# Following an antibody across a SnoaL-like domain

Our starting design was an antibody Fv that reached its long CDR-H3 loop in among the aromatic side chains of its target, a SnoaL-like domain-containing protein. Every structure and binding call here came from computation rather than experiment.

The target: MNLRKLLFLCLLLPAGNKIAADNKPVEETIIALERAAMDRWAKGDPDGFIELSTDDVVYIDPFLEQKFEGIDQLKELYETIRGKVEIDRYEFIRPVVQAAGGCAVLTYNFISYYKEEVHKWNCTEVYRLETSGKWKIIHTHWSLVKPLK

The starting design: VH: EVQLVESGGGLVQPGGSLRLSCAASGFLFKFFTMNWVRQAPGKGLEWVGEIKDILKSHTTHYAESVKGRFTISRDDSKNSLYLQMNSLKTEDTAVYYCARQPLPRLKFDGLKDREFPWGQGTTVTVSS VL: DIVMTQTPLSLSVTPGQPASISCKSSQSLLDEYGYILLNWVLQKPGQSPQRLIYEVKYRDSGVPDRFSGSGSGTDFTLKISRVEAEDVGVYYCMQTLEGITFGQGTKLEIK

Predicted starting complex, target first:
Amino acid sequence: MNLRKLLFLCLLLPAGNKIAADNKPVEETIIALERAAMDRWAKGDPDGFIELSTDDVVYIDPFLEQKFEGIDQLKELYETIRGKVEIDRYEFIRPVVQAAGGCAVLTYNFISYYKEEVHKWNCTEVYRLETSGKWKIIHTHWSLVKPLK
Amino acid sequence: EVQLVESGGGLVQPGGSLRLSCAASGFLFKFFTMNWVRQAPGKGLEWVGEIKDILKSHTTHYAESVKGRFTISRDDSKNSLYLQMNSLKTEDTAVYYCARQPLPRLKFDGLKDREFPWGQGTTVTVSS
Amino acid sequence: DIVMTQTPLSLSVTPGQPASISCKSSQSLLDEYGYILLNWVLQKPGQSPQRLIYEVKYRDSGVPDRFSGSGSGTDFTLKISRVEAEDVGVYYCMQTLEGITFGQGTKLEIK
């Protein structure tokens, strides 16, 4: 069976009522992918997220007046901050993955620490299982929680 | 390394016109808001105006003292910022600096280099 | 327009002693994301301006830790714990919330 037919068959599965516990391996995989990309970001390497994202990724954050559509806009923006981001440590708070077929929605609260700075965010990532068999990000949405003193 | 280099200053008579340029290098110019700031001899710093980045459609804003006489423009393909000065007055005599505003925060803090670089300035003298 | 008012306008300090400069804005400098867009700029004699402090209290790269910023509401302070000869110049507070506005400047001299 070719990969396109396999993906199509996954999309045709009946609306499942399978909940949480059956998705544990997918959840662990998705969180590990996000953490690996974040570890690179924290050291000033945006390529972790770029490589994890699809060519048609959609990106939204509170500092963009309009969403980005496609990886090229994201690559250009991230080049301006390459080597300039440094996060001493971070926390994924209560990460949850809701998966159905070849799609997985990861949500988490996020805390980053740099010297005396502490910043909080909320994140939604939508992952899709690609025909290559790899999970990749098709949508990223960040919202800001107001900075602590 | 980020560099900003102003040019086009000189001596001009009141009522005349002059066009200043600022050549930018070392960063992706189109994603940054740019400013002109001036300093009259022996005086403090005075903002002239701004031009926003491409994501904000290059909208401009001006100090009241220059509105209607000065026009800020940019050419992102040439990494260049411009100031067209018309109807010049003796009070426009100053050193003119270009300056780059920092990139807005993205999804993470910890951005080490929130730099606000300035050029070396170009001198405009308006005198009869 | 946001007006920035500095005091004092001139300051003469014995080397090694502290210095303090006050800045008052005519309105809040808080943006919609909770950041306070108050900066401090130094112009050394014969040089272009350079930013020292951003968002009230964060030092730019290369700025010595003897410089510190503080403030709340509309009242802000720049402190130098031990003034050195290289600190001579004119200090400006600068808001970047709506366009840019500078205070009048404070000239720091060594006596």

Binder residues carry HC or LC, for heavy or light chain, and unprefixed residues are the target's. Numbering is sequential along each chain.

At the loop's tip, HC K107 and HC F108 lay against W41 and W142, while HC G110 and HC K112 paired with the backbone of E86 and K84. CDR-H1 rested on the helix bearing E76 and T80, and CDR-L1 covered F63 and L144. Each variant was compared with its parent, the best design up to that point.

## HC K112E + LC Y35L

Predicted binding deteriorated after HC K112E + LC Y35L. The lysine had formed a salt bridge with E86, and the tyrosine had touched L144 and P147. The variant could not be placed reliably, so repulsion from E86 was only a plausible cause.

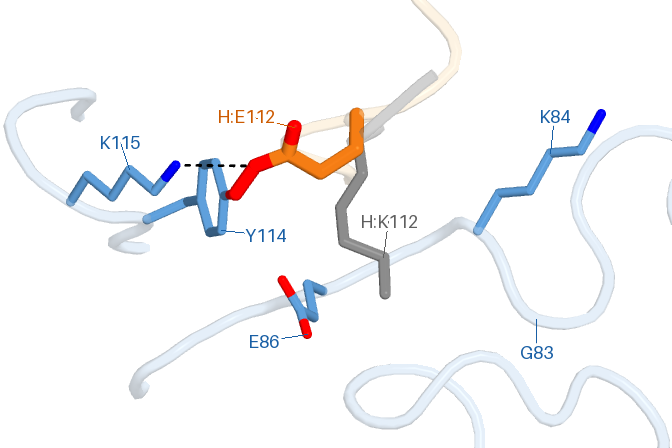
HC K112E near K84, E86 and Y114, with the old side chain gray, the new one orange and target residues blue. Dashes in these pictures mark polar contacts in a single prediction; the description keeps to bonds found in a majority of the models.

## HC K30N + HC F108L

HC K30N + HC F108L made what was expected to be a poorer binder than the parent. It removed the charge paired with E76 and the ring nestled among W41, F110 and W142. With no dependable pose, neither loss could be singled out.

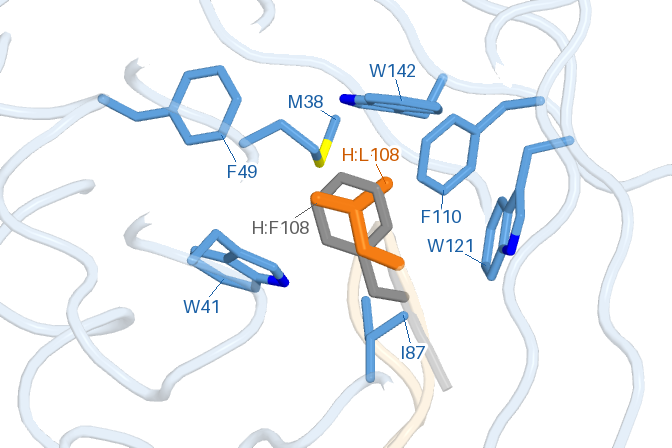
HC F108L among M38, W41, F110 and W142.

## HC D109T + HC G110P

HC D109T + HC G110P was flagged for a large predicted affinity loss. The aspartate had hydrogen-bonded to H119, and the glycine to the backbone of E86. A branched residue beside a rigid proline may have distorted the loop, though no trustworthy pose emerged to show it.

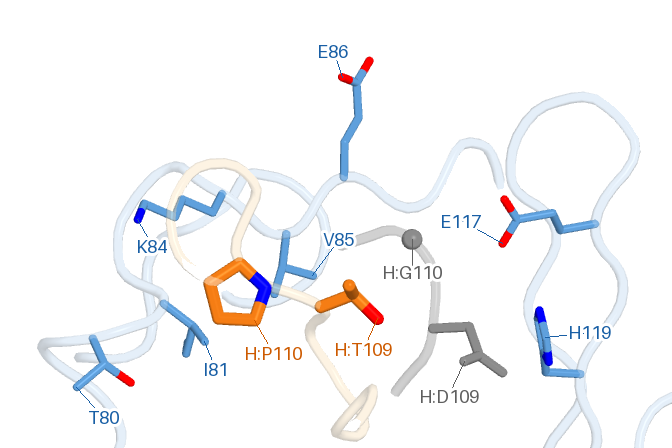
HC D109T + HC G110P, overlaid on the parent's pose, near E86 and H119.

## HC L106F + HC D113A

For modelled complex formation, HC L106F + HC D113A made little difference, and the parent stayed. The leucine had touched I81, whereas phenylalanine reached W41, L77 and Y78. Alanine largely let go of K84, and the backbone bond from HC G110 to E86 disappeared, so gains and losses may have cancelled.

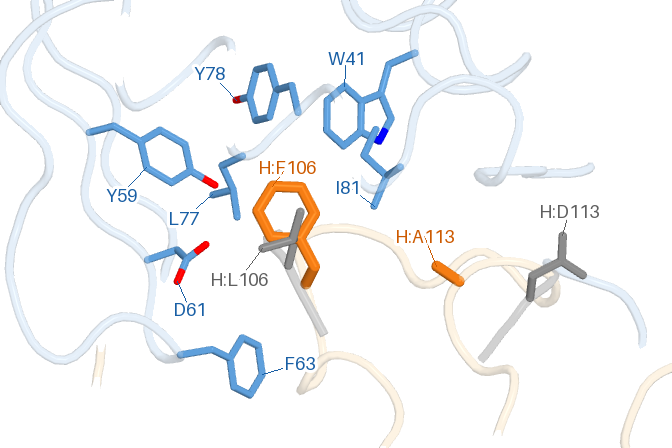
HC L106F + HC D113A with W41, L77, Y78 and I81.

## HC L28V + HC F108A

The computed binding call on HC L28V + HC F108A was greatly improved, making this the new parent. Valine kept the contacts with E79 and T80. Alanine still touched M38, F110 and W142, and neighbouring HC K107 gained a backbone hydrogen bond to Y59. Shedding the ring perhaps let the tip settle better, although the substitutions were not tested separately.

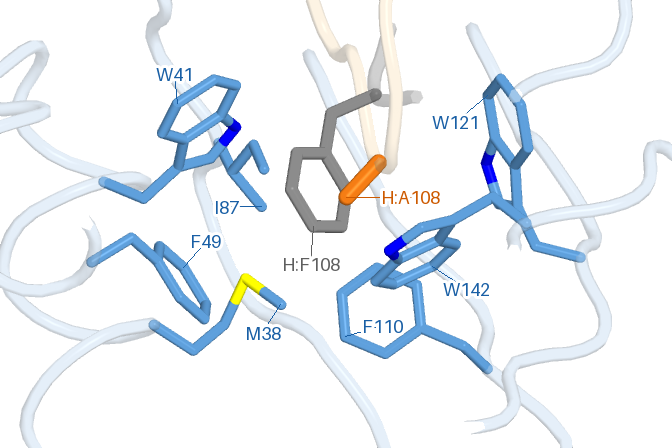
HC F108A among M38, W41, F110 and W142.

## HC D109S + LC Y33F

Predicted binding improved after HC D109S + LC Y33F, and both were kept. Phenylalanine stayed on F63. Serine only grazed S112 and W121, which the aspartate had engaged, but the tip's backbone traded its bond with Y59 for bonds with D61 and W41. A small, neutral residue may have eased that rearrangement.

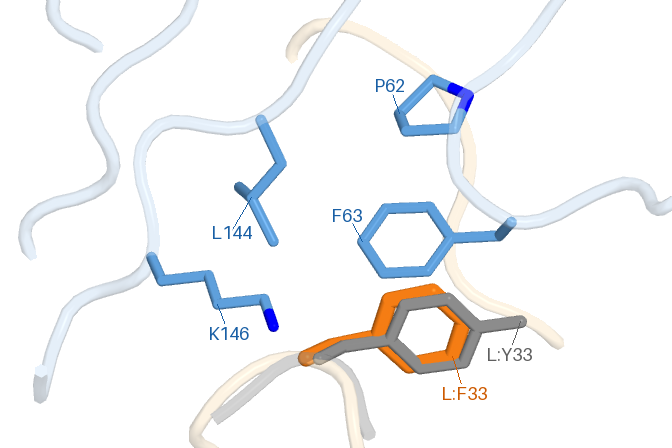
LC Y33F beside P62, F63 and L144.

## HC G110P + LC Y58K

HC G110P + LC Y58K was expected to bind on par with the parent, and was not adopted. Proline kept the E86 backbone bond and added packing against I87, Y114 and H119. Lysine formed a salt bridge with E117, where tyrosine had simply rested. Losing the bond between HC K107 and D61 may have offset these additions.

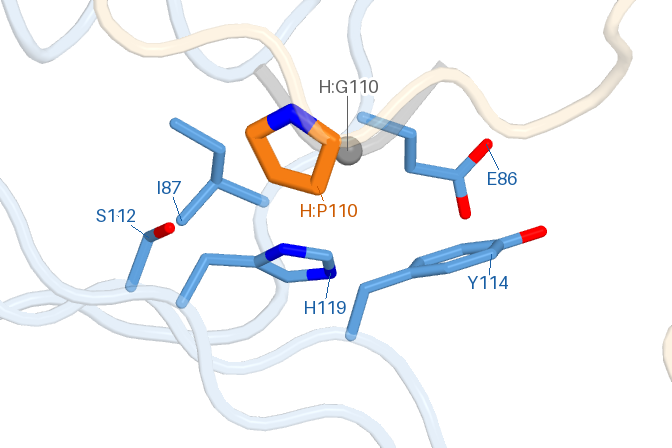
HC G110P beside E86, I87, Y114 and H119.

## HC S109K + LC R59Y

The prediction flagged HC S109K + LC R59Y for a steep drop in affinity. Lysine pressed against W41, which lost its hydrogen bond to the HC A108 backbone, and tyrosine gave up the arginine's salt bridge with E116. Crowding at the tip, the missing charge pair or both could have been responsible.

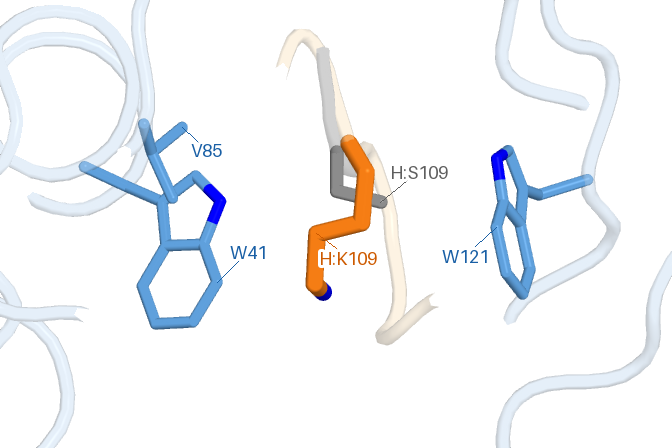
HC S109K near W41, V85 and W121.

## HC L106D + LC R59S

The consequence of HC L106D + LC R59S was a large loss in modelled binding. Leucine had nestled against L64, L77 and I81, whereas aspartate scarcely met its neighbours. A carboxylate probably suited this greasy patch badly, but the E116 salt bridge vanished here too.

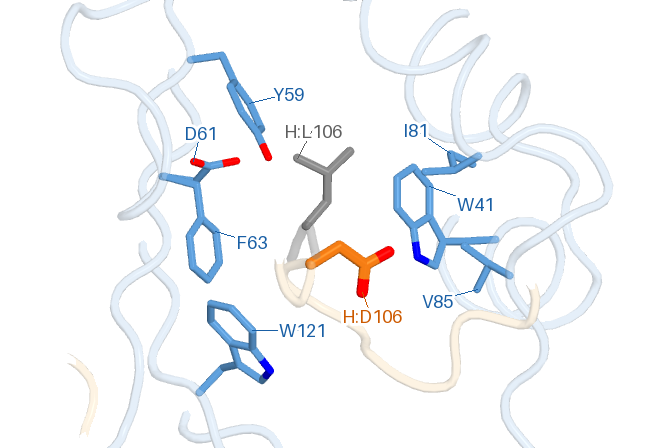
HC L106D near W41, F63 and I81.

## LC G34V + LC Y35M

For LC G34V + LC Y35M, the computed call was weaker binding than the parent's. Valine reached K146 and P147, where glycine had made little contact. Methionine held F63 but lost L144 and P147, suggesting that a flat ring spanned this surface better.

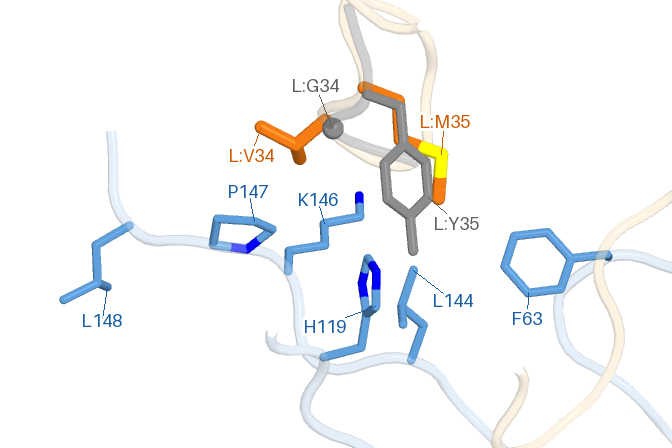
LC G34V + LC Y35M beside F63, L144, K146 and P147.

## HC K107A + HC G110P

After HC K107A + HC G110P, predicted binding improved, giving a new parent. Alanine surrendered the lysine's hydrogen bond to Y78 but kept the D61 backbone bond and sat against W121 and W142. Proline added packing on I87 and Y114. Taking a charge out of aromatic surroundings may have helped, though neither substitution was isolated.

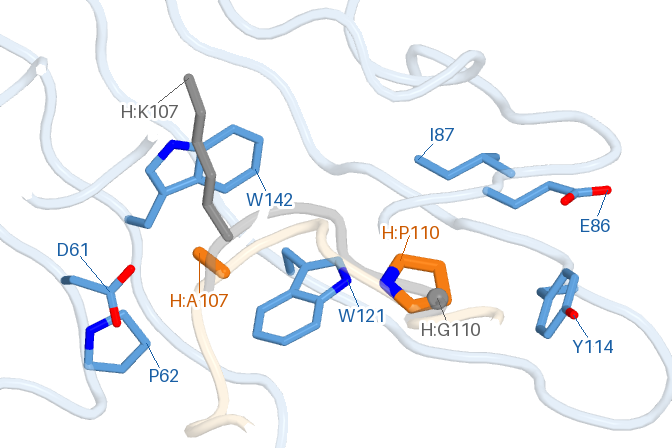
HC K107A + HC G110P with D61, E86, Y114, W121 and W142.

## HC A107V + HC A108W

HC A107V + HC A108W yielded a far poorer predicted binder. Tryptophan touched more of the aromatic pocket than alanine had, yet these positions lost their backbone bonds to D61 and W41. The added bulk probably shifted the tip, and extra contact did not mean a better fit.

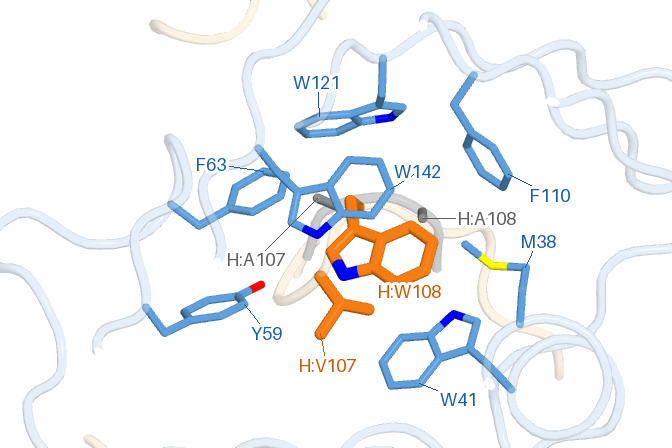
HC A107V + HC A108W among W41, F110, W121 and W142.

## HC K30S + HC P110A

The flag on HC K30S + HC P110A was a predicted loss of affinity. Serine abandoned the E76 salt bridge, while alanine kept the E86 backbone bond but no longer reached I87. Either could have mattered.

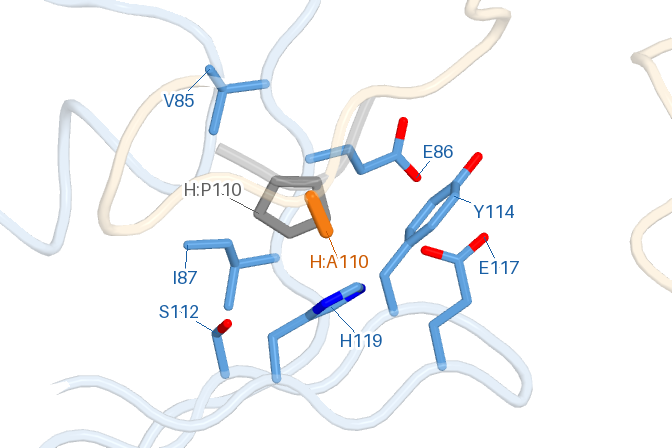
HC P110A beside E86, I87 and Y114.

## HC V28I + LC Y35F

HC V28I + LC Y35F had no clear consequence for modelled binding, so the parent stood. Isoleucine touched E79 and T80 just as valine had. Phenylalanine retained F63 and P147 and added H119 and L144, suggesting that the tyrosine's hydroxyl was dispensable.

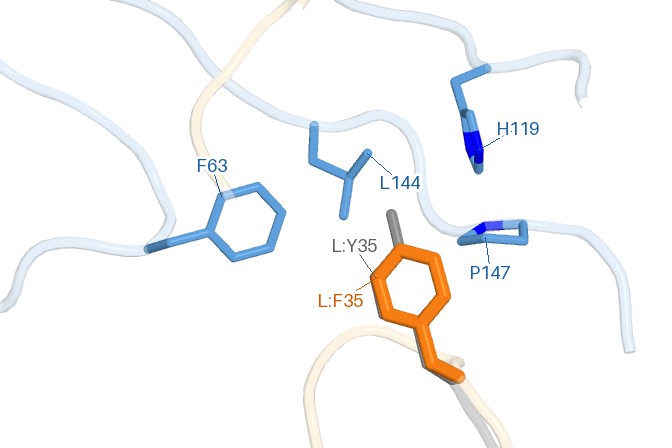
LC Y35F beside F63, H119, L144 and P147.

## HC L103E + LC Y58K

The computed call on HC L103E + LC Y58K was stronger binding, and the pair was carried forward. Glutamate preserved the leucine's packing on K84 and added a salt bridge to it. Lysine replaced the tyrosine's packing on E117 with another salt bridge. Matching these charges was the likely benefit, although LC Y58K had brought no clear gain in its earlier pairing.

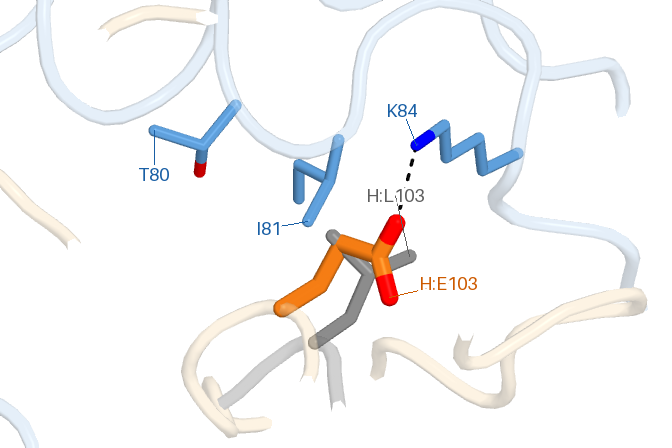
HC L103E near T80, I81 and K84.

## HC A107R + HC A108Y

Predicted binding deteriorated sharply after HC A107R + HC A108Y. Arginine reached among the aromatics to pair with E125. Tyrosine lay against F63, W121 and L144, without the alanine's hold on F110 and W142 or its backbone bond to W41. Bulk and buried charge plausibly outweighed the new salt bridge.

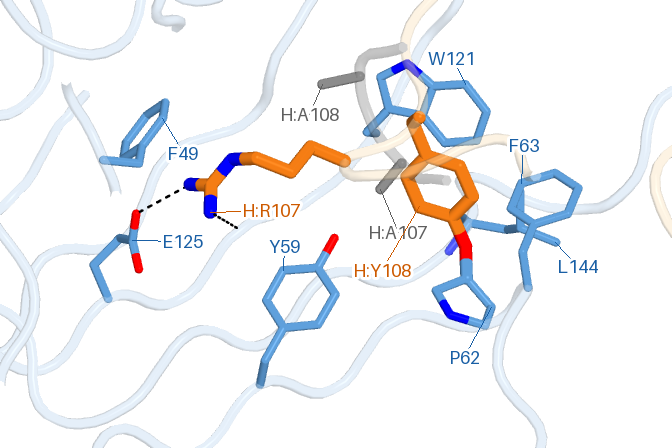
HC A107R + HC A108Y with Y59, F63, W121 and E125.

## HC R105F + LC K58H

HC R105F + LC K58H was expected to bind less well than the parent. Phenylalanine leaned on F63 as arginine had, while histidine exchanged the E117 salt bridge for a hydrogen bond and packing. That exchange, or HC L106 slipping off Y78, may have explained the decline.

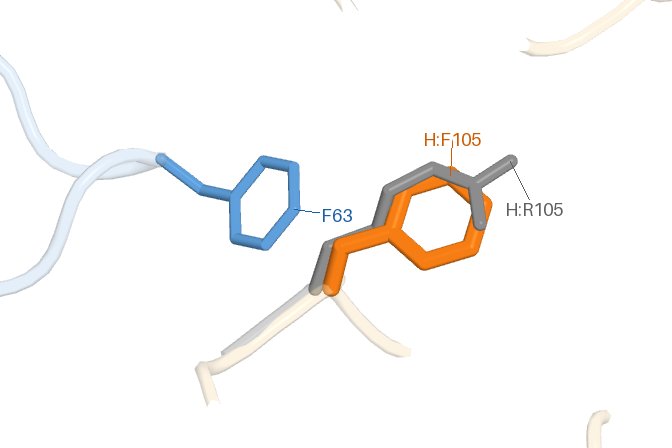
HC R105F beside F63.

## What this target wants from a binder

The best design combined HC L28V + HC L103E + HC K107A + HC F108A + HC D109S + HC G110P + LC Y33F + LC Y58K. It was predicted to bind far better than the start, with a confidently modelled interface.

Its sequence: VH: EVQLVESGGGLVQPGGSLRLSCAASGFVFKFFTMNWVRQAPGKGLEWVGEIKDILKSHTTHYAESVKGRFTISRDDSKNSLYLQMNSLKTEDTAVYYCARQPEPRLAASPLKDREFPWGQGTTVTVSS VL: DIVMTQTPLSLSVTPGQPASISCKSSQSLLDEFGYILLNWVLQKPGQSPQRLIYEVKKRDSGVPDRFSGSGSGTDFTLKISRVEAEDVGVYYCMQTLEGITFGQGTKLEIK

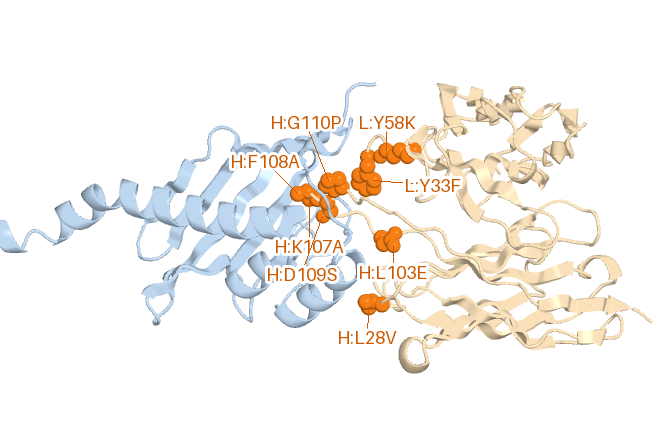
The final complex, with the target pale blue, the binder pale orange and side chains that differ from the start as orange spheres.

Because substitutions came in pairs, each positional lesson is an inference. Above all, the predictions favored a compact CDR-H3 tip: HC A107 and HC A108, whose backbones bonded to D61 and W41, followed by a small HC S109. On either side, they favored a hydrophobic residue at HC 106 against L77 and Y78 and, once the tip was trimmed, HC P110 against I87 and Y114.

Around that core, they favored complementary charges: HC K30 for E76, HC E103 for K84, HC K112 near E86, LC K58 for E117 and possibly LC R59 for E116. Aromatic rings at LC 33 and LC 35 suited the F63 surface, and either valine or isoleucine served at HC 28.

The choices to avoid, by these predictions, were restoring bulk at HC 107 to 109, placing an acid at HC 106 or HC 112, removing the ring at LC 35, and giving up the surrounding salt bridges.